# Side-chain replacements in a minibinder against probable N-acetyltransferase 14

The target is a bacterial protein, probable N-acetyltransferase 14.

Target sequence: MLTFECISQFPRGTLADHLADAYSFSADCRTYWAQDWREYDDFFFAHPRIADRCGFVTVLDGMPVGHITWDPRSAPDLVILGHNCIRTAYKGQGLGKAQLQEAIRRIRMTGARRITVTTNALLLPAQRNYEGAGFIRQGERENTETPFAGSYIDYELML

Starting binder sequence: MKDDFFEGGMSVEEYIKFIYEEFKEKGAPSEAFKELKAVANEDISEEEKVNKLDNLALKYAMSF

This is the structural model for those sequences.
């Protein structure tokens, strides 16, 4: 059974652990972002009402398999997707698509006019999921400052 | 009296201190500290104060 649960119901570290797993292919990326992921996780677990309003954990048969968050500070004009990941062991089962669709559903219910997201040119499954959900590619930007070599790809969904 | 609005068990006073330390660590602008002090000193319910504290933390959040 697939459910989408409040972040505040999970242990501190859950969000950072998902991100570290998503970058299990690159020790350089994990080293580079480890502190950012800790700060992100710390913020959401220290502010549970914000976490529960602006994201969720995806649960399959009682097991947390991923999470997504979004930044509502420019609502209702714009909501910006934050981190969006599925644990490596659970990839390839349509869970990323289901997670994204539930986030869009919740954001739409808030009255937001559009959603944007930035991903990486090397993350082809994520690009397919955004395009499959109706996001339109807006452009590509150079990425010279991170150890993950792909360009940034910007997407927009009008609601 | 203790408010149970936090799943983590943090009191309003602890939450104010926590936000203060967050602002210090991230180098928040002086306006953030002024807003925090103003919320801390308001004569309002604990529930309303928590809502204002949440909005303040979100306003100055550095990452999503």
């Amino acid at each position: 059974m697939l459910t989408f649960e409040c972040i505040s119901q999970f242990p501190r570290g859950t969000l950072a652990d998902h991100l570290a797993d998503a970058y299990s292919f690159s020790a350089d990326c994990r080293t580079y972002w480890a502190q950012d992921w800790r700060e992100y996780d710390d913020f959401f677990f220290a502010h549970p009402r914000i976490a529960d309003r602006c994201g969720f954990v995806t649960v399959l048969d009682g097991m947390p398999v991923g999470h997504i968050t979004w930044d509502p500070r420019s609502a209702p004009d714009l909501v910006i997707l934050g981190h969006n990941c599925i644990r490596t062991a659970y990839k390839g089962q349509g869970l990323g698509k289901a997670q994204l669709q539930e986030a869009i559903r919740r954001i739409r219910m808030t009255g937001a006019r559009r959603i944007t997201v930035t991903t990486n040119a090397l993350l082809l499954p994520a690009q397919r999921n955004y395009e499959g959900a109706g996001f339109i590619r807006q452009g590509e930007r150079e990425n010279t400052e991170t150890p993950f070599a792909g360009s940034y790809i910007d997407y927009e969904l009008m609601l | 009296m203790k408010d149970d609005f936090f799943e983590g068990g943090m009191s309003v006073e602890e939450y104010i201190k926590f936000i203060y330390e967050e602002f210090k660590e991230k180098g928040a602008p002086s306006e953030a500290f002024k807003e925090l002090k103003a919320v801390a000193n308001e004569d309002i319910s604990e529930e309303e104060k928590v809502n204002k504290l949440d909005n303040l933390a979100l306003k100055y959040a550095m990452s999503f």

All structures and outcomes described here are computed, and none rests on a binding measurement.

## Y15M, S63N and F64Y

The variant carrying Y to M at position 15, S to N at 63 and F to Y at 64 is predicted to bind far less well than the starting design, the current lead. No reliable pose emerges. In the lead, binder Y15 hydrogen-bonds to target H47, S63 grazes target Y40, and F64 rests against target F44 and W70 through R73. Methionine lacks the Y15 hydroxyl, and tyrosine adds one in a largely nonpolar site; either could be costly.

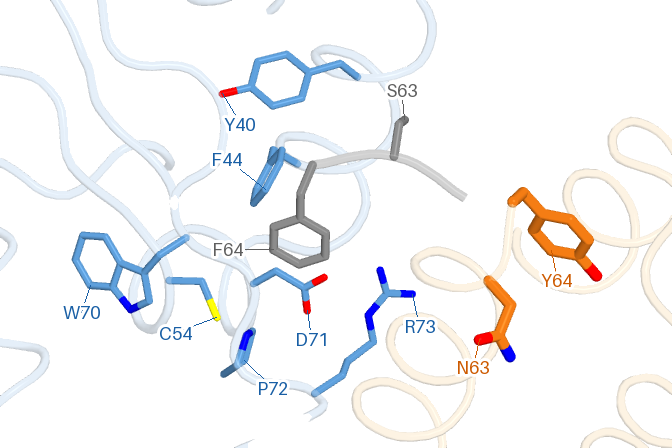
Replacements F64Y and S63N, overlaid on the lead's pose near target Y40, F44 and W70, with old side chains gray, new ones orange and target residues blue. Throughout, dashed lines are the polar contacts of just the one model drawn; only those that persist from model to model count as bonds in the text.

## Y15F and A61M

Replacing Y with F at position 15 and A with M at 61 appears detrimental to predicted binding. Binder F15 still lies against target H47 but cannot hydrogen-bond to it. M61 loses the alanine's contacts with target F43 and R73, which binder M62 takes up. Both the missing hydroxyl and this shift at the end of helix 3 may contribute.

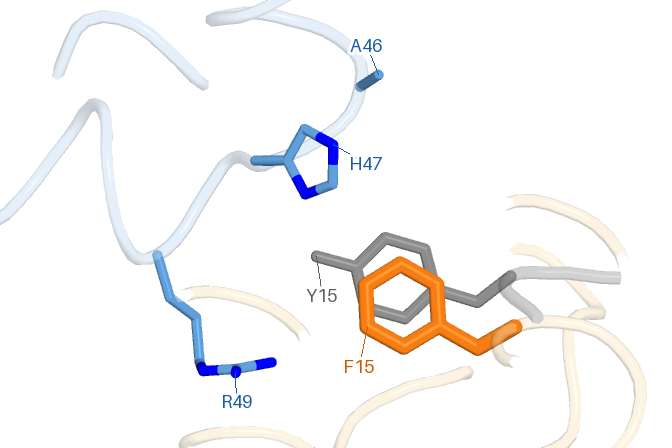
Replacement Y15F with target A46, H47 and R49.

## F6R and L58E

Following F to R at position 6 and L to E at 58, the binder is expected to bind far less tightly. Its placement becomes uncertain. Arginine brings a like charge to where binder F6 meets target R49, and glutamate puts a charge where binder L58 contacts the nonpolar target residues I50 and P72. Both are plausible liabilities.

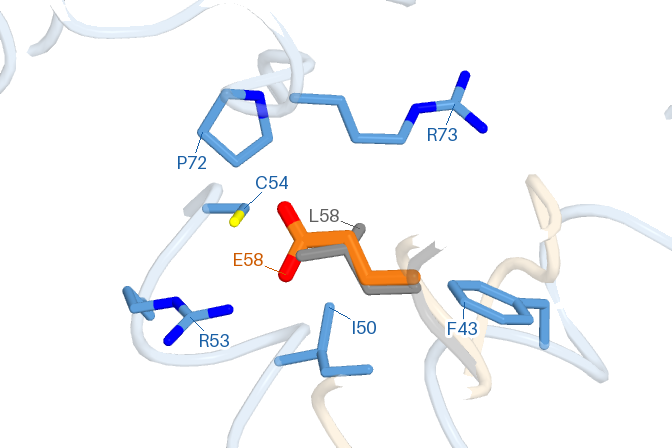
Replacement L58E, overlaid on the lead's pose near target I50, P72 and R73.

## F18Y

In silico, F to Y at position 18 should leave affinity about the same, so the lead stands. Either ring, on binder helix 1, contacts target A46, and the added hydroxyl finds no partner. A salt bridge from binder K26 to target E39 appears without an evident net benefit.

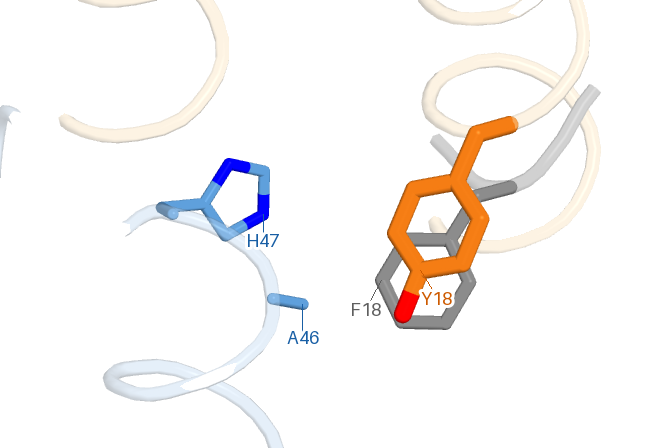
Replacement F18Y with target A46 and H47.

## F5E and A57Q

Our calculations indicate that F to E at position 5 with A to Q at 57 strongly disfavors complex formation. They yield no dependable pose. In the lead, binder F5 lies against target R49 and hydrogen-bonds to it through the backbone, while A57 sits against target H47. Glutamate gives up the aromatic surface, and glutamine may be too large for the alanine's place.

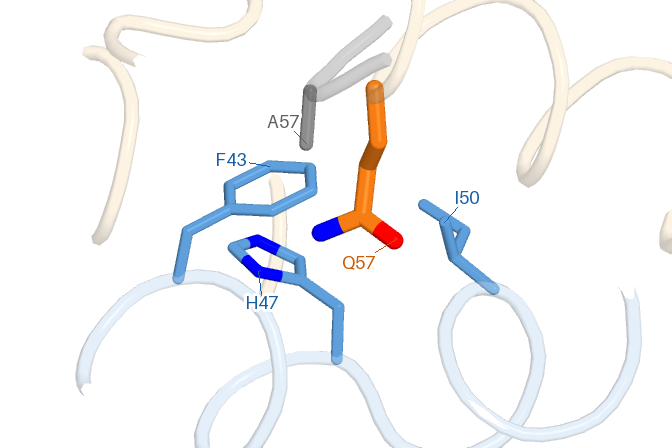
Replacement A57Q with target F43, H47 and I50.

## E22Q

With E to Q at position 22, predicted affinity falls far below that of the current lead. The binder has no settled position on the target. Binder E22, on helix 1, contacts and hydrogen-bonds to target H47. Because glutamine is nearly the same size, the loss suggests that the histidine needs the charged carboxylate as its partner.

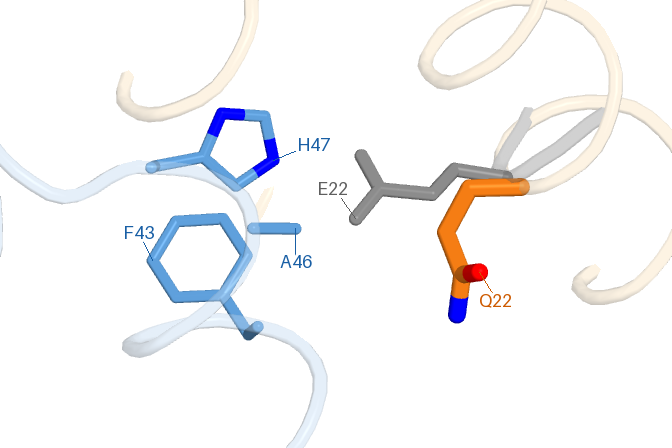
Replacement E22Q, overlaid on the lead's pose near target F43, A46 and H47.

## F18L

The variant carrying F to L at position 18 outperforms the current lead in predicted binding and replaces it. Binder L18 keeps the contact with target A46, so a ring seems unnecessary here. Elsewhere, binder K26 pairs with target E39 and M62 gains target F43 and F44, while L58 and A61 lose backbone hydrogen bonds to target R73. The smaller side chain may let the binder seat differently, although the K26 bridge also formed with Y18 and cannot alone explain the gain.

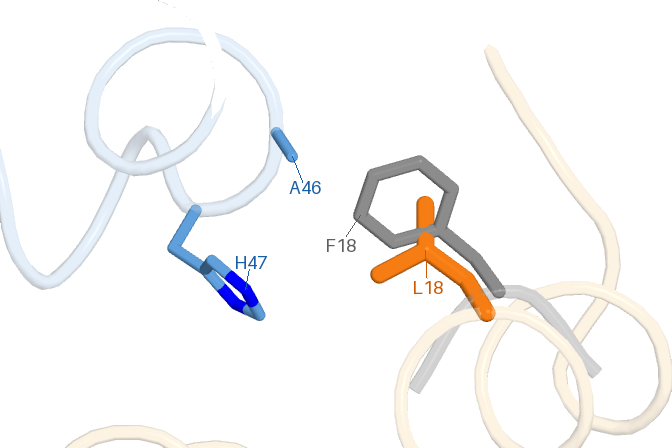
Replacement F18L with target A46 and H47.

## N55D, A57M and M62L

The combination of N to D at position 55, A to M at 57 and M to L at 62 appears highly detrimental to predicted binding. No credible pose results. Binder N55 has no regular target partner, but A57 adjoins target H47, and M62 spreads over target F43, F44 and D71 through R73. Extra bulk at 57 or branching at 62 could spoil the fit.

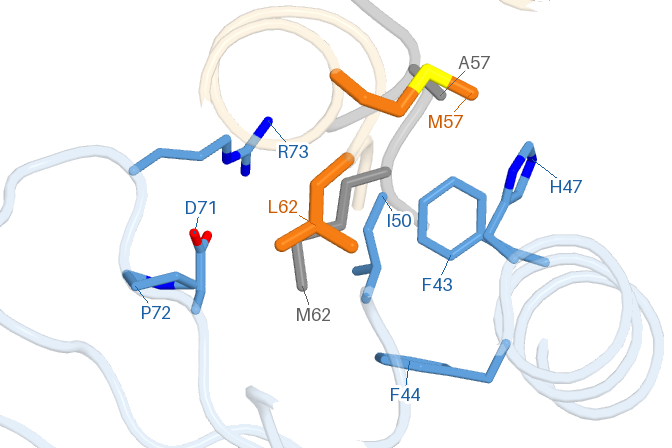
Replacements M62L and A57M with target F43, F44, H47 and P72.

## E7Y

Following E to Y at position 7, the binder is predicted to bind far less tightly. The complex cannot be modelled with confidence. Binder E7 lies in a loop and has no lasting contact with the target, so the contacts do not explain this result.

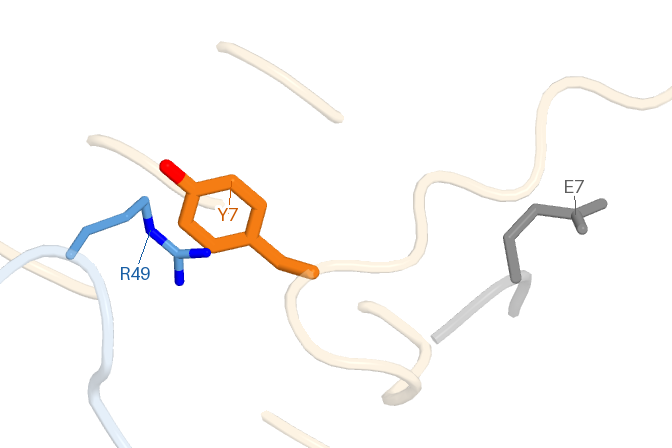
Replacement E7Y, overlaid on the lead's pose near target R49.

## L58I

In silico, L to I at position 58 should lower affinity sharply. The variant has no reliable pose. Binder L58, on helix 3, fits against target I50, P72 and R73. Isoleucine is similarly nonpolar but branches closer to the backbone, a shape that may fit poorly in this lead.

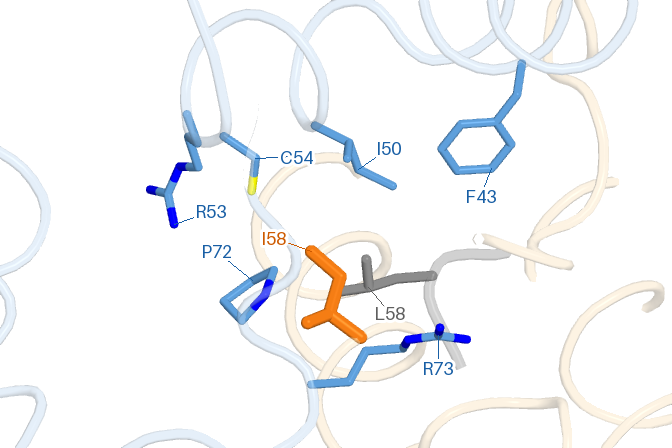
Replacement L58I with target I50, P72 and R73.

## E22S, L58D and M62S

Our calculations indicate that E to S at position 22, L to D at 58 and M to S at 62 together strongly disfavor complex formation. No trustworthy pose remains. Serine at 22 is probably too short to reach target H47, while the other replacements remove nonpolar surface facing target I50, P72, F43 and F44. Their individual costs cannot be separated.

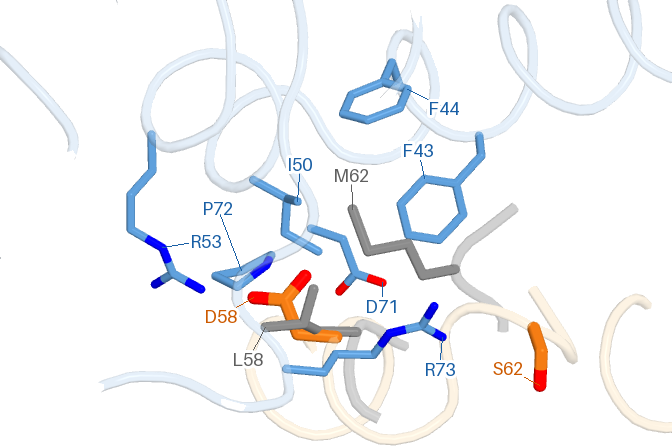
Replacements M62S and L58D, overlaid on the lead's pose near target F43, F44, I50 and P72.

## E22I

With E to I at position 22, computed affinity is greatly diminished. Placement on the target is again uncertain. Isoleucine offers nonpolar surface but no side-chain hydrogen bond to target H47. Together with the glutamine result, this points to a need for the carboxylate of binder E22.

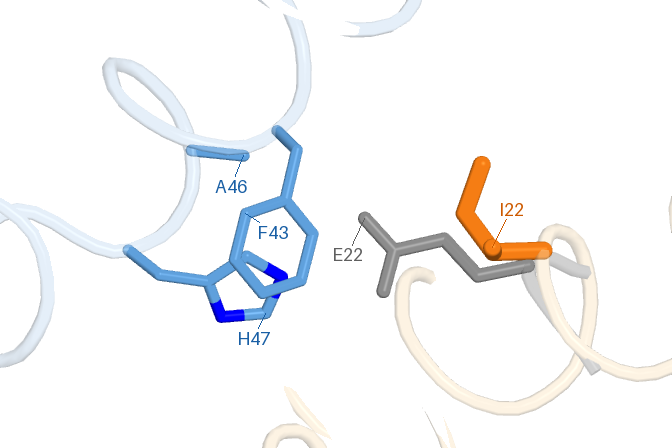
Replacement E22I, overlaid on the lead's pose near target F43, A46 and H47.

## L18V, D54Q and S63K

The variant carrying L to V at position 18, D to Q at 54 and S to K at 63 falls far short of the current lead in predicted binding. It gives no convincing pose. Glutamine cannot reproduce the salt bridge from binder D54 to target R49, which is a likely cost. Valine may also fail to reach target A46, and lysine adds bulk where binder S63 skims target E39, Y40, F43 and F44.

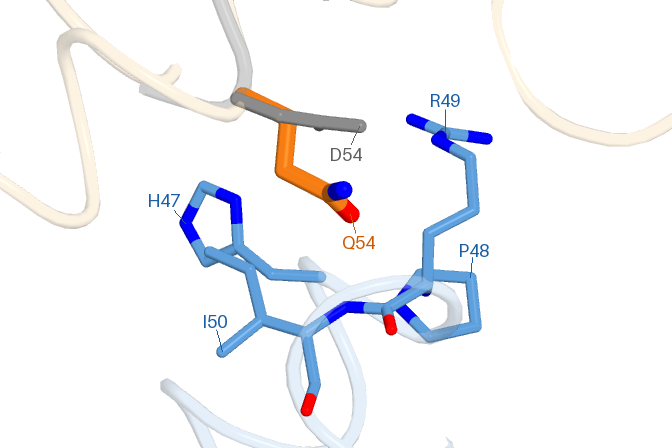
Replacement D54Q, overlaid on the lead's pose near target R49 and I50.

## M1N and E7Y

Replacing M with N at position 1 and E with Y at 7 appears beneficial to predicted binding, and this variant becomes the current lead. Binder residue 1 has no stable target contact before or after, and Y7 only brushes target R49. Binder L58 and K59 gain backbone hydrogen bonds to target R73 and A61 regains target F43, while the K26 salt bridge to target E39 disappears. Y7 alone fared far worse on the same lead, so N1 changes the outcome in a way its contacts do not explain.

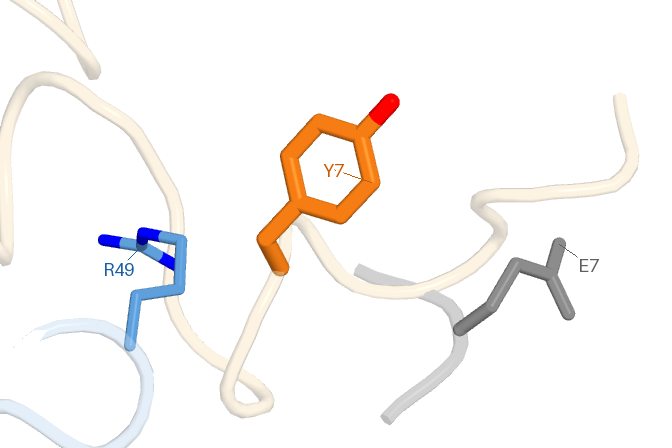
Replacement E7Y near target R49, with the previous binder overlaid on the new pose.

## D4H, I44V and N51D

Following D to H at position 4, I to V at 44 and N to D at 51, the binder is expected to bind far less tightly. Binder positions 4 and 44 make no steady target contact in either form, and D51 gains a salt bridge to target R49. Binder A57 loses target H47, and K59 loses its backbone hydrogen bond to target R73. These shifts do not clearly account for so large a drop, but an added salt bridge evidently does not guarantee improvement.

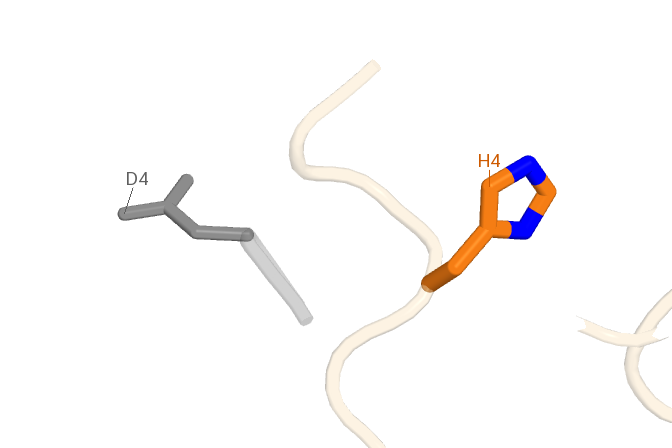
Replacement D4H, with the previous binder overlaid on the new pose and no target residue near enough to draw.

## D4H, L58I and A61V

In silico, D to H at position 4, L to I at 58 and A to V at 61 should raise affinity, and the variant becomes the current lead. Binder H4 has no steady target contact. I58 retains target I50, P72 and R73, and V61 retains target F43, although both positions lose backbone hydrogen bonds to R73. Binder K26 pairs with target E39 again, V50 gains target R49 and D54 gains target I50, while L18 leaves target A46.

I58 alone fared far worse on an earlier lead, so its effect seems to depend on context. V61, one helical turn away, may complement its shape, but no variant isolates that effect.

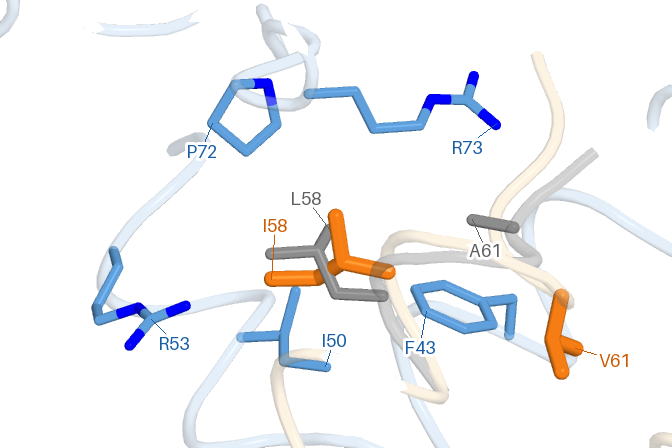
Replacements L58I and A61V with target F43, I50, P72 and R73.

## K26R

Our calculations indicate that K to R at position 26 strongly disfavors complex formation. Binder K26, on helix 1, forms a salt bridge with target E39, whereas R26 makes only a glancing contact. The charge is conserved, so arginine's longer reach and broader tip probably suit this pairing poorly.

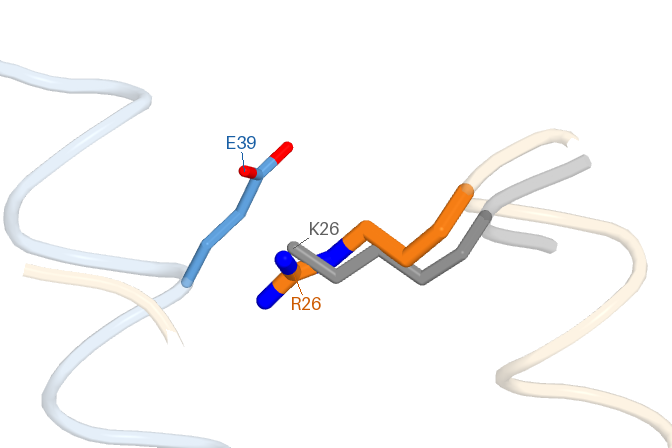
Replacement K26R with target E39.

## Y7H and D54Q

With Y to H at position 7 and D to Q at 54, predicted affinity drops far below that of the current lead. No reliable pose is found. In the lead, binder Y7 hydrogen-bonds to target S8 and rests on target P48, and the shorter histidine may not reach as far. Q54 again removes the charge that pairs with target R49. Either change could be responsible.

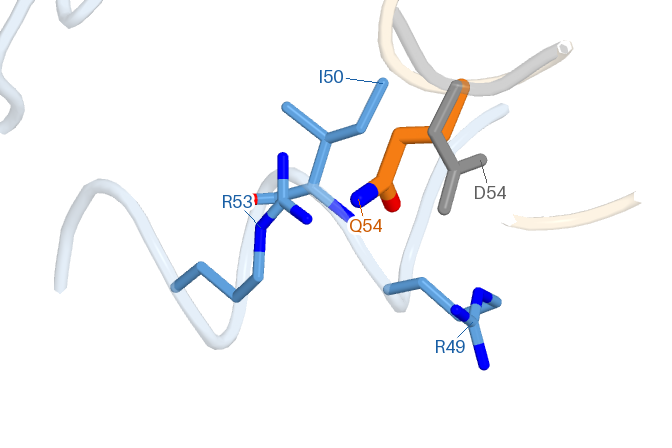
Replacement D54Q, overlaid on the lead's pose near target R49, I50 and R53.

## D54W and M62E

The variant carrying D to W at position 54 and M to E at 62 greatly underperforms the current lead in predicted binding. Its pose is unresolved. Tryptophan puts a bulky neutral ring where binder D54 pairs with target R49. Glutamate places a charge where binder M62 covers the nonpolar target residues F43, F44 and P72. Both seem poorly matched to their surroundings.

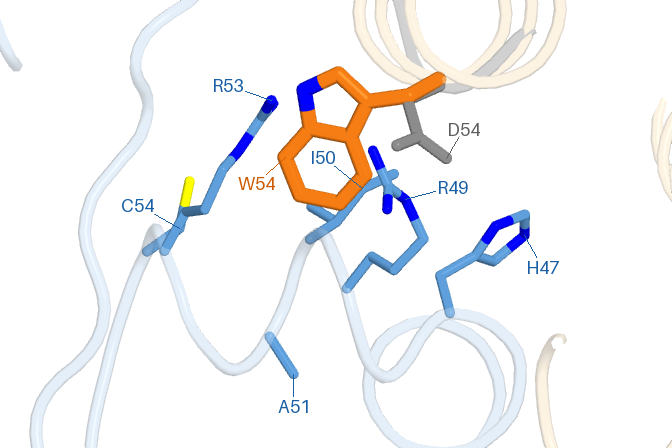
Replacement D54W, overlaid on the lead's pose near target H47, R49, I50 and R53.

## Final design

The best design carries N1, H4, Y7, L18, I58 and V61. It is predicted to bind far better than the starting design, and its interface is modelled with confidence.

Final binder sequence: NKDHFFYGGMSVEEYIKLIYEEFKEKGAPSEAFKELKAVANEDISEEEKVNKLDNLAIKYVMSF

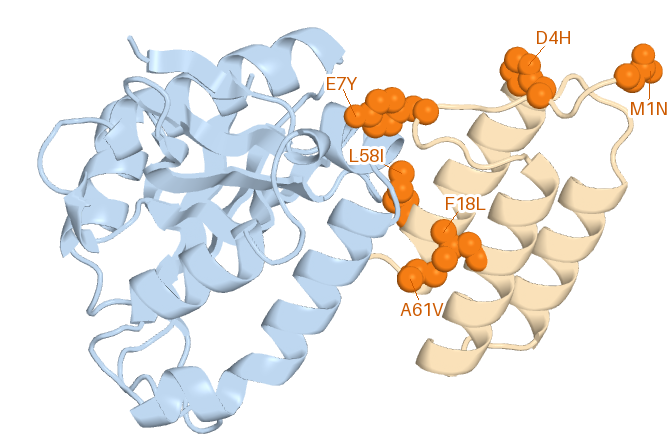
The final complex, with the target pale blue, the binder pale orange and side chains that differ from the start as orange spheres.

## What the predictions favor against this target

The predictions favor specific polar partners for target H47, E39 and R49. Binder Y15 and E22 hydrogen-bond to H47, and binder K26 pairs with E39. Single replacements support glutamate at 22 over glutamine or isoleucine, and lysine at 26 over arginine. Binder D54 forms a salt bridge with R49, alongside a hydrogen bond from binder N51. Every variant that replaces Y15 or D54 fares worse, though always with other replacements present.

Nonpolar side chains are favored across target F43, F44, I50, W70 and P72. This surface is covered by a small alanine at binder position 57, aliphatic I58 and V61, flexible M62 and aromatic F64. Leucine is preferred to a ring at binder position 18, and binder Y7 engages target S8 and P48 in the final design.

The predictions argue against removing the carboxylates at binder positions 22 and 54, enlarging 57, or introducing charge at 58 or 62, although only position 22 among these was tested in isolation. They also caution against judging a replacement apart from its context: Y7 and I58 each score far worse alone, yet both belong to the best design.